# Designing an antibody against a DUF6471 domain

Our target was a DUF6471 domain-containing protein from Betaproteobacteria, and our binder was an antibody Fv, with heavy and light variable domains.

The target sequence: MVAVRRDWNIEARRLLKREMASAGVGYEELSAALLLQGLNLSPKVLANKVNRGTFTLAFFMQCMAILKVGQVRLA

The starting antibody: VH: QVQLVQSGSELKKPGASVKVSCKASEYKSKLLYANWVKQAPGQGFEWMGWITSVFGDTTYAQGFTGRFVFSLDTSVSTAYLQISSLKAEDTATYYCANPTVKGEMYWGQGTTVTVSS VL: DVVMTQTPPSLPVNPGEPASISCRSSQSLLNQLGDTLLHWYLQKPGQSPQLLIYKASNRFSGVPDRFSGSGSGTDFTLKISWVEAEDVGVYFCSQNLHGQLTFGGGTKLEIK

Predicted starting complex, target first:
Amino acid sequence: MVAVRRDWNIEARRLLKREMASAGVGYEELSAALLLQGLNLSPKVLANKVNRGTFTLAFFMQCMAILKVGQVRLA
Amino acid sequence: QVQLVQSGSELKKPGASVKVSCKASEYKSKLLYANWVKQAPGQGFEWMGWITSVFGDTTYAQGFTGRFVFSLDTSVSTAYLQISSLKAEDTATYYCANPTVKGEMYWGQGTTVTVSS
Amino acid sequence: DVVMTQTPPSLPVNPGEPASISCRSSQSLLNQLGDTLLHWYLQKPGQSPQLLIYKASNRFSGVPDRFSGSGSGTDFTLKISWVEAEDVGVYFCSQNLHGQLTFGGGTKLEIK
Repeated sequence: MVAVRRDWNIEARRLLKREMASAGVGYEELSAALLLQGLNLSPKVLANKVNRGTFTLAFFMQCMAILKVGQVRLA
Repeated sequence: QVQLVQSGSELKKPGASVKVSCKASEYKSKLLYANWVKQAPGQGFEWMGWITSVFGDTTYAQGFTGRFVFSLDTSVSTAYLQISSLKAEDTATYYCANPTVKGEMYWGQGTTVTVSS
Repeated sequence: DVVMTQTPPSLPVNPGEPASISCRSSQSLLNQLGDTLLHWYLQKPGQSPQLLIYKASNRFSGVPDRFSGSGSGTDFTLKISWVEAEDVGVYFCSQNLHGQLTFGGGTKLEIK
């Protein structure tokens, strides 16, 4: 286990960005998919939301569904 | 300003196929998604489903899961609706419609498909 | 699925009179960003739908001030403060929450 203090906002950011990179899905494509589902986020606003790392679990799960990620490793 | 321009109206016989196109004319944007909506003569609107460029994912509304195929060609910013084995009940105007980030919804001008023996 | 109930189905009105159209959803149309995903359209005879009001209360560009939208949650109203002959057509509400479009049954506005 890591002995140093962790910034959980950075961890959340890293996790979502990792799954986006693994799926090959950029902010333009993710923004379009979210827009279809009724979340009106431009690619720039979406990138800022992801980078802050303060998004809700519901938002994260919606992104995972779009990215076809059924399981996420936290360690 | 986004415009969605659809292909021309078609007259078809039962059993034939039709492919409706919907092209985005926005100068700076690719078409990354499309909704399809059916309006039978004198009726309201039925959502048929959508397609997105993310993995080519599609969602088909109940009642549209068989003879209806959405496709998307992002290189020419065009979405397609293909209907096979046409029936008289398929006579309708078909629209593509897309939300914007502001929460607006832009509609194509519609494509009327008439299925007649 | 979100069911949209629209009343009245027919609305005959004299020119210059106000008009009011109601739309009720089976569940809240508020998304996680605080937007209410309820929209109003007019379909004039022989034309495609044209947007009047988006996100419950925002007039689309070029729509006259006599059109206004109100409501939140599940109950929504489109008002025309003064009906003109050009307003004839079918009005309908729609919603796009949760990635599905559903529509009200429409209100046919006619001049008496």

The site ran along a target helix bearing A32, L35 and L36, through the loop from G38 to S42, and across to Q62 and K68. The heavy chain covered that helix, while the light chain met the loop. We number each chain sequentially, without an antibody numbering scheme.

Every structure and binding effect here was predicted by computation, and none was measured. A script chose the edits, and each candidate was built from the current lead and compared with it.

## The central helix and neighboring loop

We began with heavy P99→Y and V101→P in CDR-H3. The proline had packed on target L35, the valine on target S42. The modelled interface improved, and both edits were carried forward. Y99 still lay against L35, P101 just brushed target N40, and heavy K102 gained a backbone hydrogen bond to N40. Perhaps the new proline stiffened the loop usefully, but neither edit was tested alone.

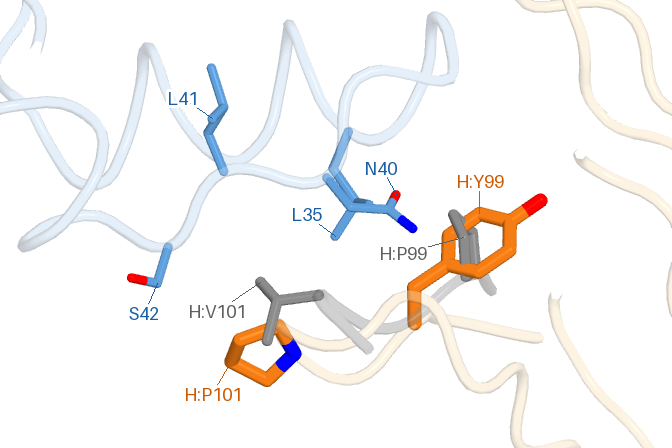
Heavy V101→P and P99→Y by target L35, N40, L41 and S42, with old side chains gray, new ones orange and target residues blue. Each close-up shows one of several predicted models, with close polar atoms joined by dashes; the text goes by what most predictions agree on, which may be fewer bonds.

Next came heavy I51→W and light G99→Q. Both old residues grazed target L36, and the glycine also grazed Q37. The modelled interface deteriorated sharply. W51 had no steady contact and Q99 hardly reached Q37, so the added bulk may have disturbed the antibody's own loops. We kept the lead.

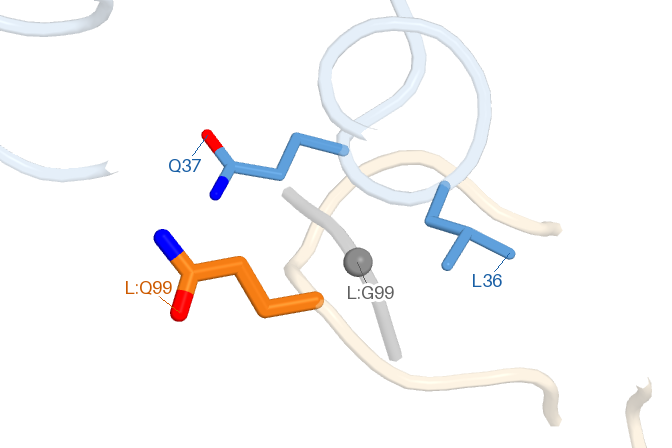
Light G99→Q beside target L36 and Q37.

Then we tried heavy L31→R, W50→N and T52→A. L31 had no stable contact, W50 packed on target L36, and T52 skimmed target A33 and L36. This candidate was set aside after a large deterioration in the modelled interface. All three new residues made only glancing contacts, and heavy L32 came off target A32. Heavy F55 gained packing on target V25, and heavy Y99 on L36, apparently too little to compensate.

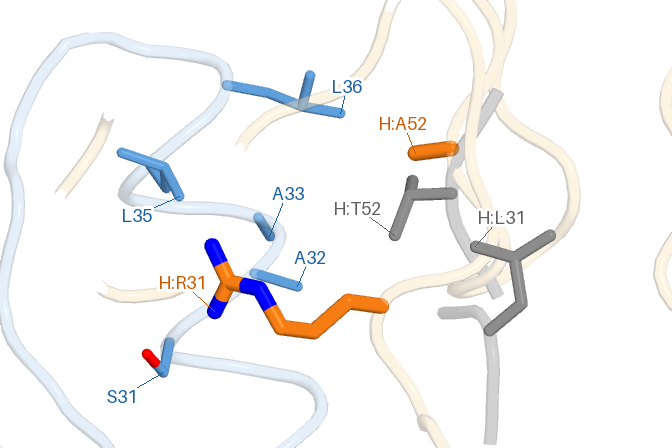
Heavy L31→R and T52→A along target S31, A32, A33, L35 and L36.

Heavy S29→T and Y99→E changed one residue with no steady contact and one resting on target L35. The modelled interface deteriorated badly, and no reliable pose emerged. A charge against leucine was a plausible cause, though the edits were not separated.

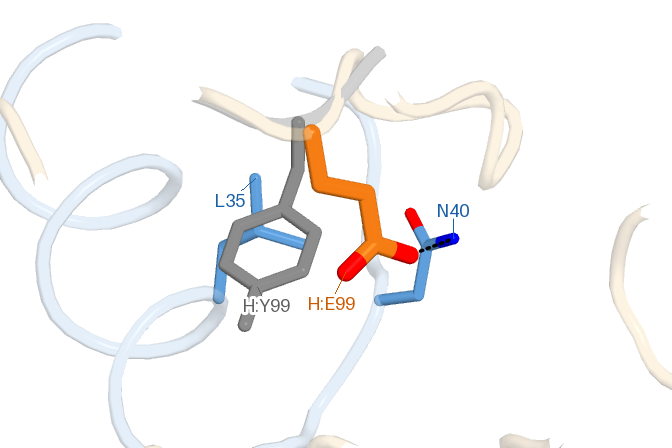
Heavy Y99→E near target L35 and N40.

We moved to heavy Y99→G and T100→K, with light D35→I. Besides the tyrosine's packing on target L35, these positions offered light touches, T100 on L35 and D35 on target N40. Here the modelled interface deteriorated steeply, leaving the pose uncertain. Glycine presumably left L35 less covered and the loop more flexible.

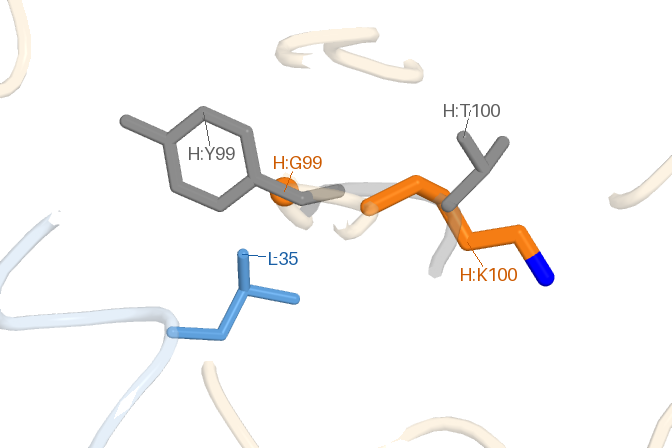
Heavy Y99→G and T100→K near target L35, overlaid on the earlier pose.

The following candidate carried heavy Y33→L and W50→F, plus light N31→L. Y33 packed on target A32 and L36, W50 on L36, and N31 hydrogen-bonded to the backbone of target G38. A major deterioration of the modelled interface followed, with no dependable placement. Leucine's side chain cannot form that hydrogen bond, and the smaller heavy-chain residues may have fitted the helix less well.

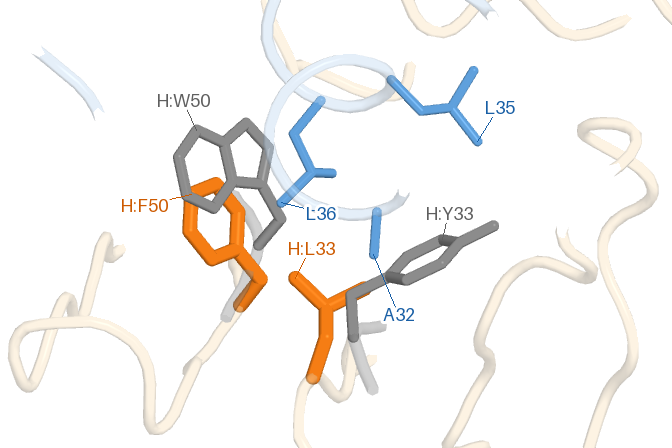
Heavy Y33→L and W50→F facing target A32, L35 and L36.

Heavy L31→R and W50→N then returned, this time with Y99→P. In the lead, L31 lacked a steady partner, W50 lay on target L36, and Y99 on target L35. The modelled interface improved, making this the current lead. R31 formed a salt bridge with target E28, hydrogen-bonded to its backbone and to target S31, and packed on target P43. N50 packed on L36, and P99 on both leucines, although heavy K102 lost its bond to target N40.

Notice that the same two edits had fared poorly alongside heavy Y99 and A52. Their value evidently depended on their neighbors, and compact proline may have let the helix settle differently.

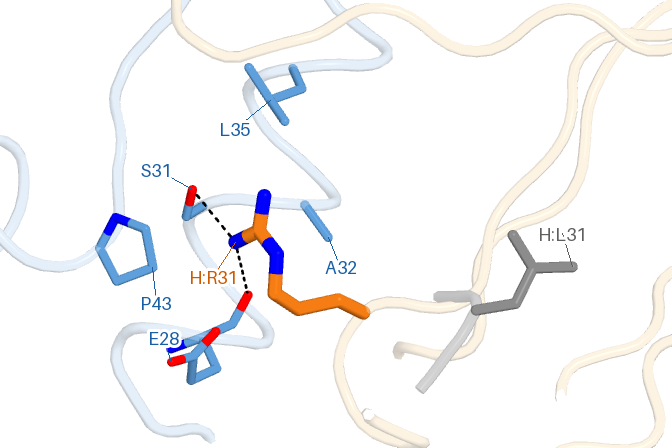
Heavy L31→R by target E28, S31, A32, L35 and P43, with the old binder overlaid on the new pose.

## CDR-H2 and the light-chain contacts

From there we tested heavy T52→S and G103→P, with light D35→E. T52 now packed on target L36, while the other two grazed target N40. The modelled interface deteriorated greatly, and the pose became unreliable. Proline allows far fewer backbone shapes than glycine, so strain in CDR-H3 was one possibility.

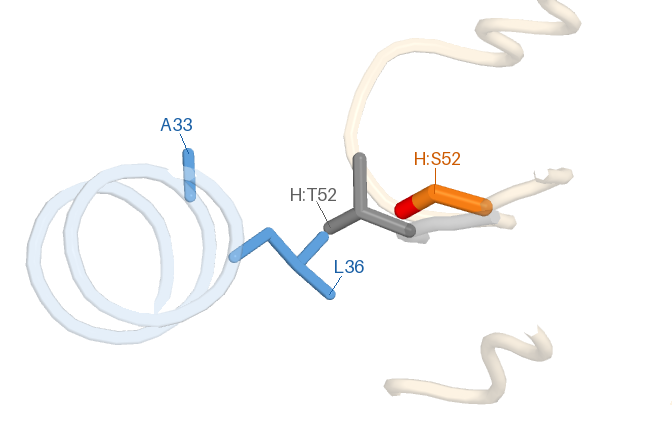
Heavy T52→S beside target A33 and L36.

Heavy F55→L came paired with light L33→Y. F55 lay against target V25, L67 and K68, and L33 against target L39 and L41. Again we saw a severe deterioration of the modelled interface, without a trustworthy pose. Tyrosine may have crowded the two target leucines, though the lost phenylalanine ring could also have mattered.

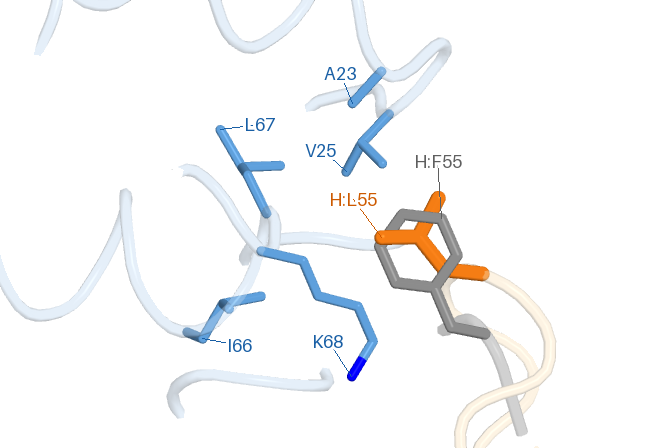
Heavy F55→L near target V25, I66, L67 and K68.

Consider now heavy T52→A and D57→N. The threonine packed on target L36, and the aspartate formed a salt bridge with target K68. With this pair the modelled interface improved, and we carried both forward. A52 packed on target A33, while N57 packed on target I66 and hydrogen-bonded to its backbone. Heavy V54 gained target V25 and I66, and the heavy G56 backbone bonded to K68. A closer fit of CDR-H2 seemed to outweigh losing the salt bridge and two hydrogen bonds from heavy R31.

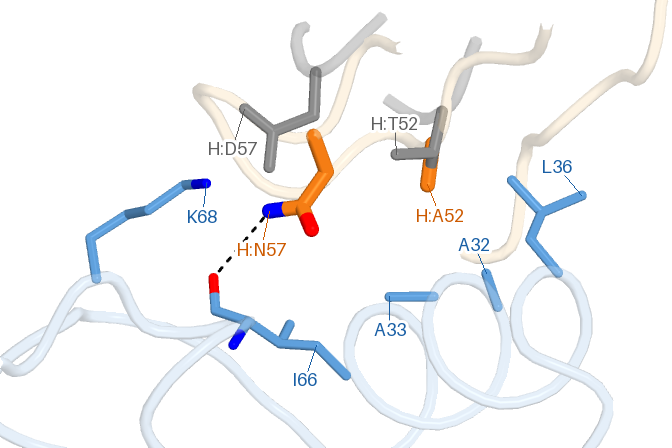
Heavy T52→A and D57→N among target A32, A33, L36, I66 and K68.

Heavy N50→W was then combined with light N31→D and Q32→D. N50 packed on target L36. The light residues both packed on target L39, with N31 bonding to the target G38 backbone and Q32 to target Q62. The modelled interface deteriorated heavily, and no pose was convincing. Two adjacent negative charges probably suited L39 poorly, and tryptophan may no longer have fitted.

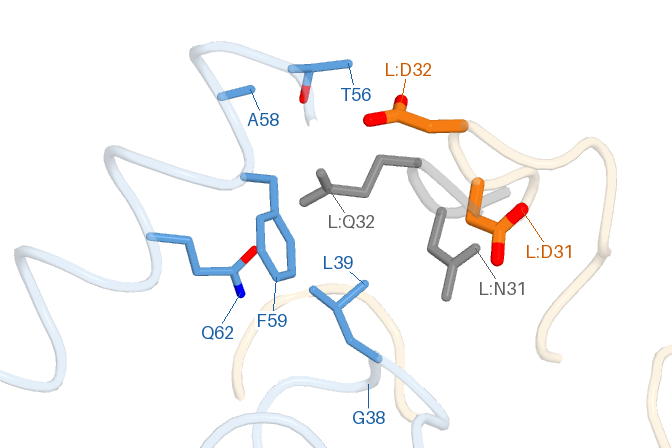
Light Q32→D and N31→D near target G38, L39, F59 and Q62, overlaid on the earlier pose.

## The flanks of the site

We next made heavy R31→K and T100→L. The arginine packed on target E28, A32 and P43 and formed a salt bridge with E28, while the threonine skimmed target L35 and N40. The result was a much deteriorated modelled interface with an unresolved pose. Lysine kept the charge, so arginine's shape or the space at position 100 may have mattered.

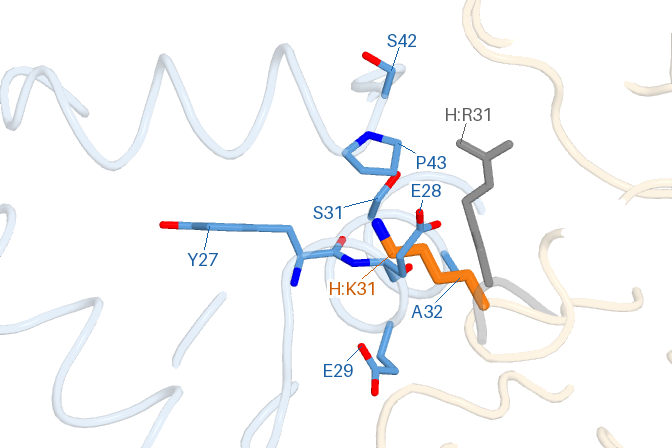
Heavy R31→K near target E28, A32 and P43, overlaid on the earlier pose.

Another candidate brought together heavy F55→G, N57→D and P101→V. F55 by now only grazed target K68, N57 held target I66, and P101 packed on target L35, L41 and S42. The modelled interface deteriorated markedly. D57 recovered the K68 salt bridge and heavy R31 its hydrogen bonds, but V101 missed L41. Heavy Y33 also lost L35, A52 lost target A33, and G56 lost its bond to K68. The restored polar contacts apparently could not make up for a looser fit.

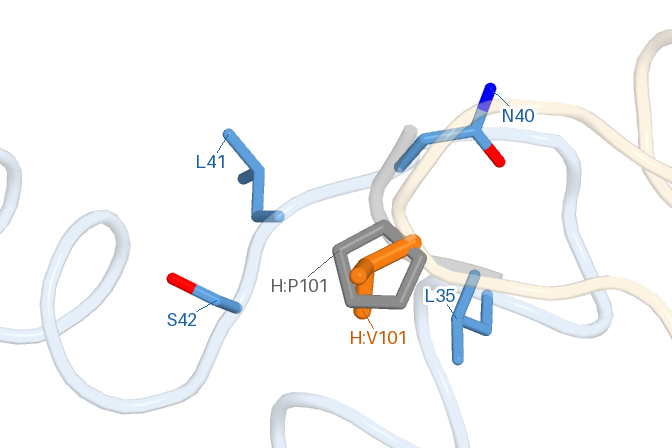
Heavy P101→V against target L35, N40, L41 and S42.

Then came heavy S29→F and F55→R, with light Q32→Y. S29 brushed target E28 and F55 brushed target K68, while Q32 packed on target L39 and bonded to target Q62. The modelled interface improved, so this became the current lead. Y32 preserved both interactions and added packing on target A58 and F59. F29 had no steady contact, R55 only skimmed target I66 and K68, and heavy R31 lost its salt bridge. The tyrosine, offering both a ring and a hydroxyl, was the likeliest contributor, though it was never isolated.

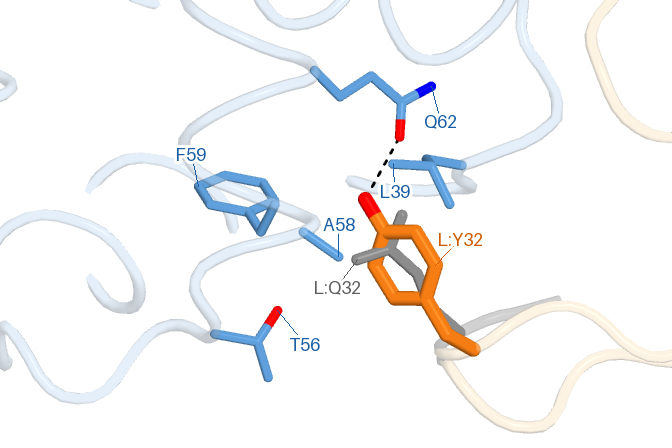
Light Q32→Y beside target L39, T56, A58, F59 and Q62.

Heavy S53→R and P99→G altered a serine grazing target E29 and a proline packed on target L35 and L36. The modelled interface deteriorated substantially, giving no credible pose. As with the earlier glycine at 99, lost hydrophobic cover was a reasonable suspect.

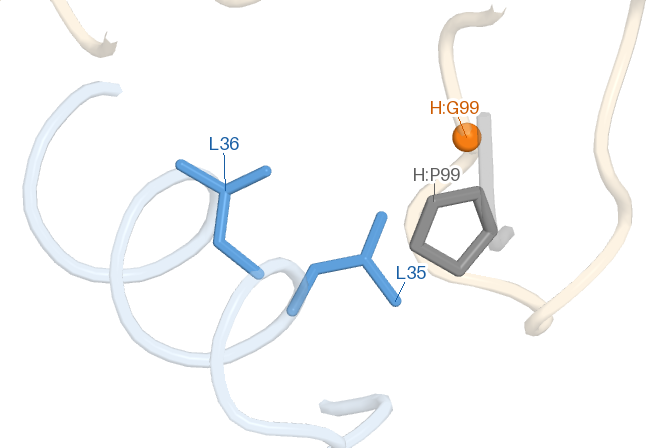
Heavy P99→G next to target L35 and L36.

We also tried heavy R31→W, S53→T and G103→Y. R31 no longer had a steady contact, S53 grazed target E29, and G103 grazed target N40. Deterioration of the modelled interface was pronounced. W31 and T53 found no stable partners, and Y103 just reached target L35 and N40. Meanwhile heavy Y33, A52 and P101 lost packing on target L35, A33 and L41, respectively, suggesting that added bulk had shifted the antibody.

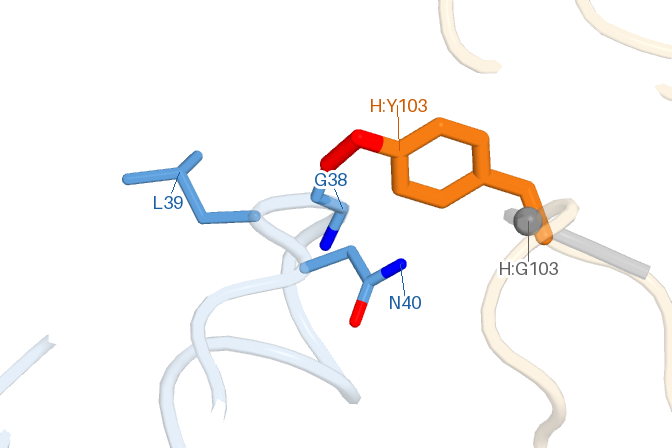
Heavy G103→Y near target G38, L39 and N40, with the old binder overlaid on the new pose.

Heavy A34→F and V54→W enlarged an alanine that skimmed target L36 and a valine nestled against target V25, E29 and I66. The modelled interface deteriorated drastically, and the pose was left in doubt. Either ring may have been too large for its space.

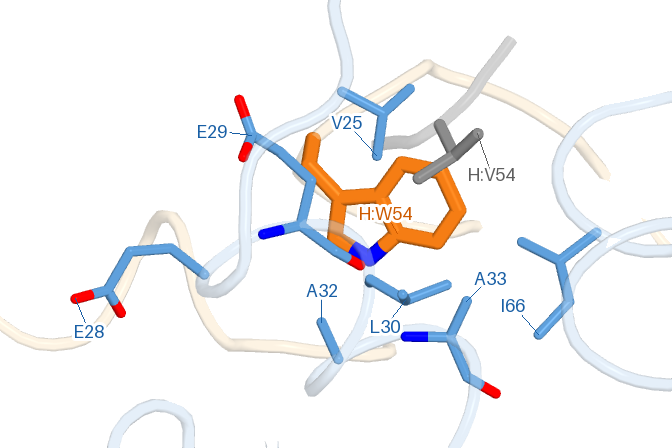
Heavy V54→W near target V25, E29, A33 and I66, overlaid on the earlier pose.

## What this target wants

The best design overall was the lead that introduced light Q32→Y. It also carried heavy S29→F, L31→R, W50→N, T52→A, F55→R, D57→N and V101→P. Its modelled interface was greatly improved over the start, and its pose was predicted with confidence.

Its sequence: VH: QVQLVQSGSELKKPGASVKVSCKASEYKFKRLYANWVKQAPGQGFEWMGNIASVRGNTTYAQGFTGRFVFSLDTSVSTAYLQISSLKAEDTATYYCANPTPKGEMYWGQGTTVTVSS VL: DVVMTQTPPSLPVNPGEPASISCRSSQSLLNYLGDTLLHWYLQKPGQSPQLLIYKASNRFSGVPDRFSGSGSGTDFTLKISWVEAEDVGVYFCSQNLHGQLTFGGGTKLEIK

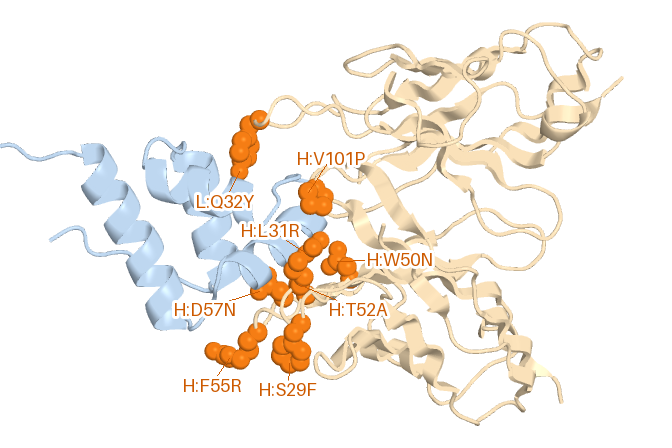
The final complex, with the target pale blue, the binder pale orange and side chains that differ from the start as orange spheres.

The predictions favored close cover of target L35 and L36, supplied by aromatic heavy Y33 and compact N50, P99 and P101. In CDR-H2, they favored small heavy A52 against target A33, medium-sized V54 between target V25 and I66, and neutral N57 bonding to the I66 backbone.

On the light chain, the favored arrangement had N31 bonding to target G38, D35 to target N40, and the H98 backbone to target Q37. Aliphatic L33 covered target L39 and L41, while aromatic Y32 reached target F59 and bonded to Q62. Neither the E28 nor the K68 salt bridge was needed in the final model.

Because edits always came in groups, the cautions are tentative. The predictions disfavored candidates with glycine or glutamate at heavy 99, bulky rings at heavy 34, 51 or 54, replacements for heavy G103, or paired acids at light 31 and 32.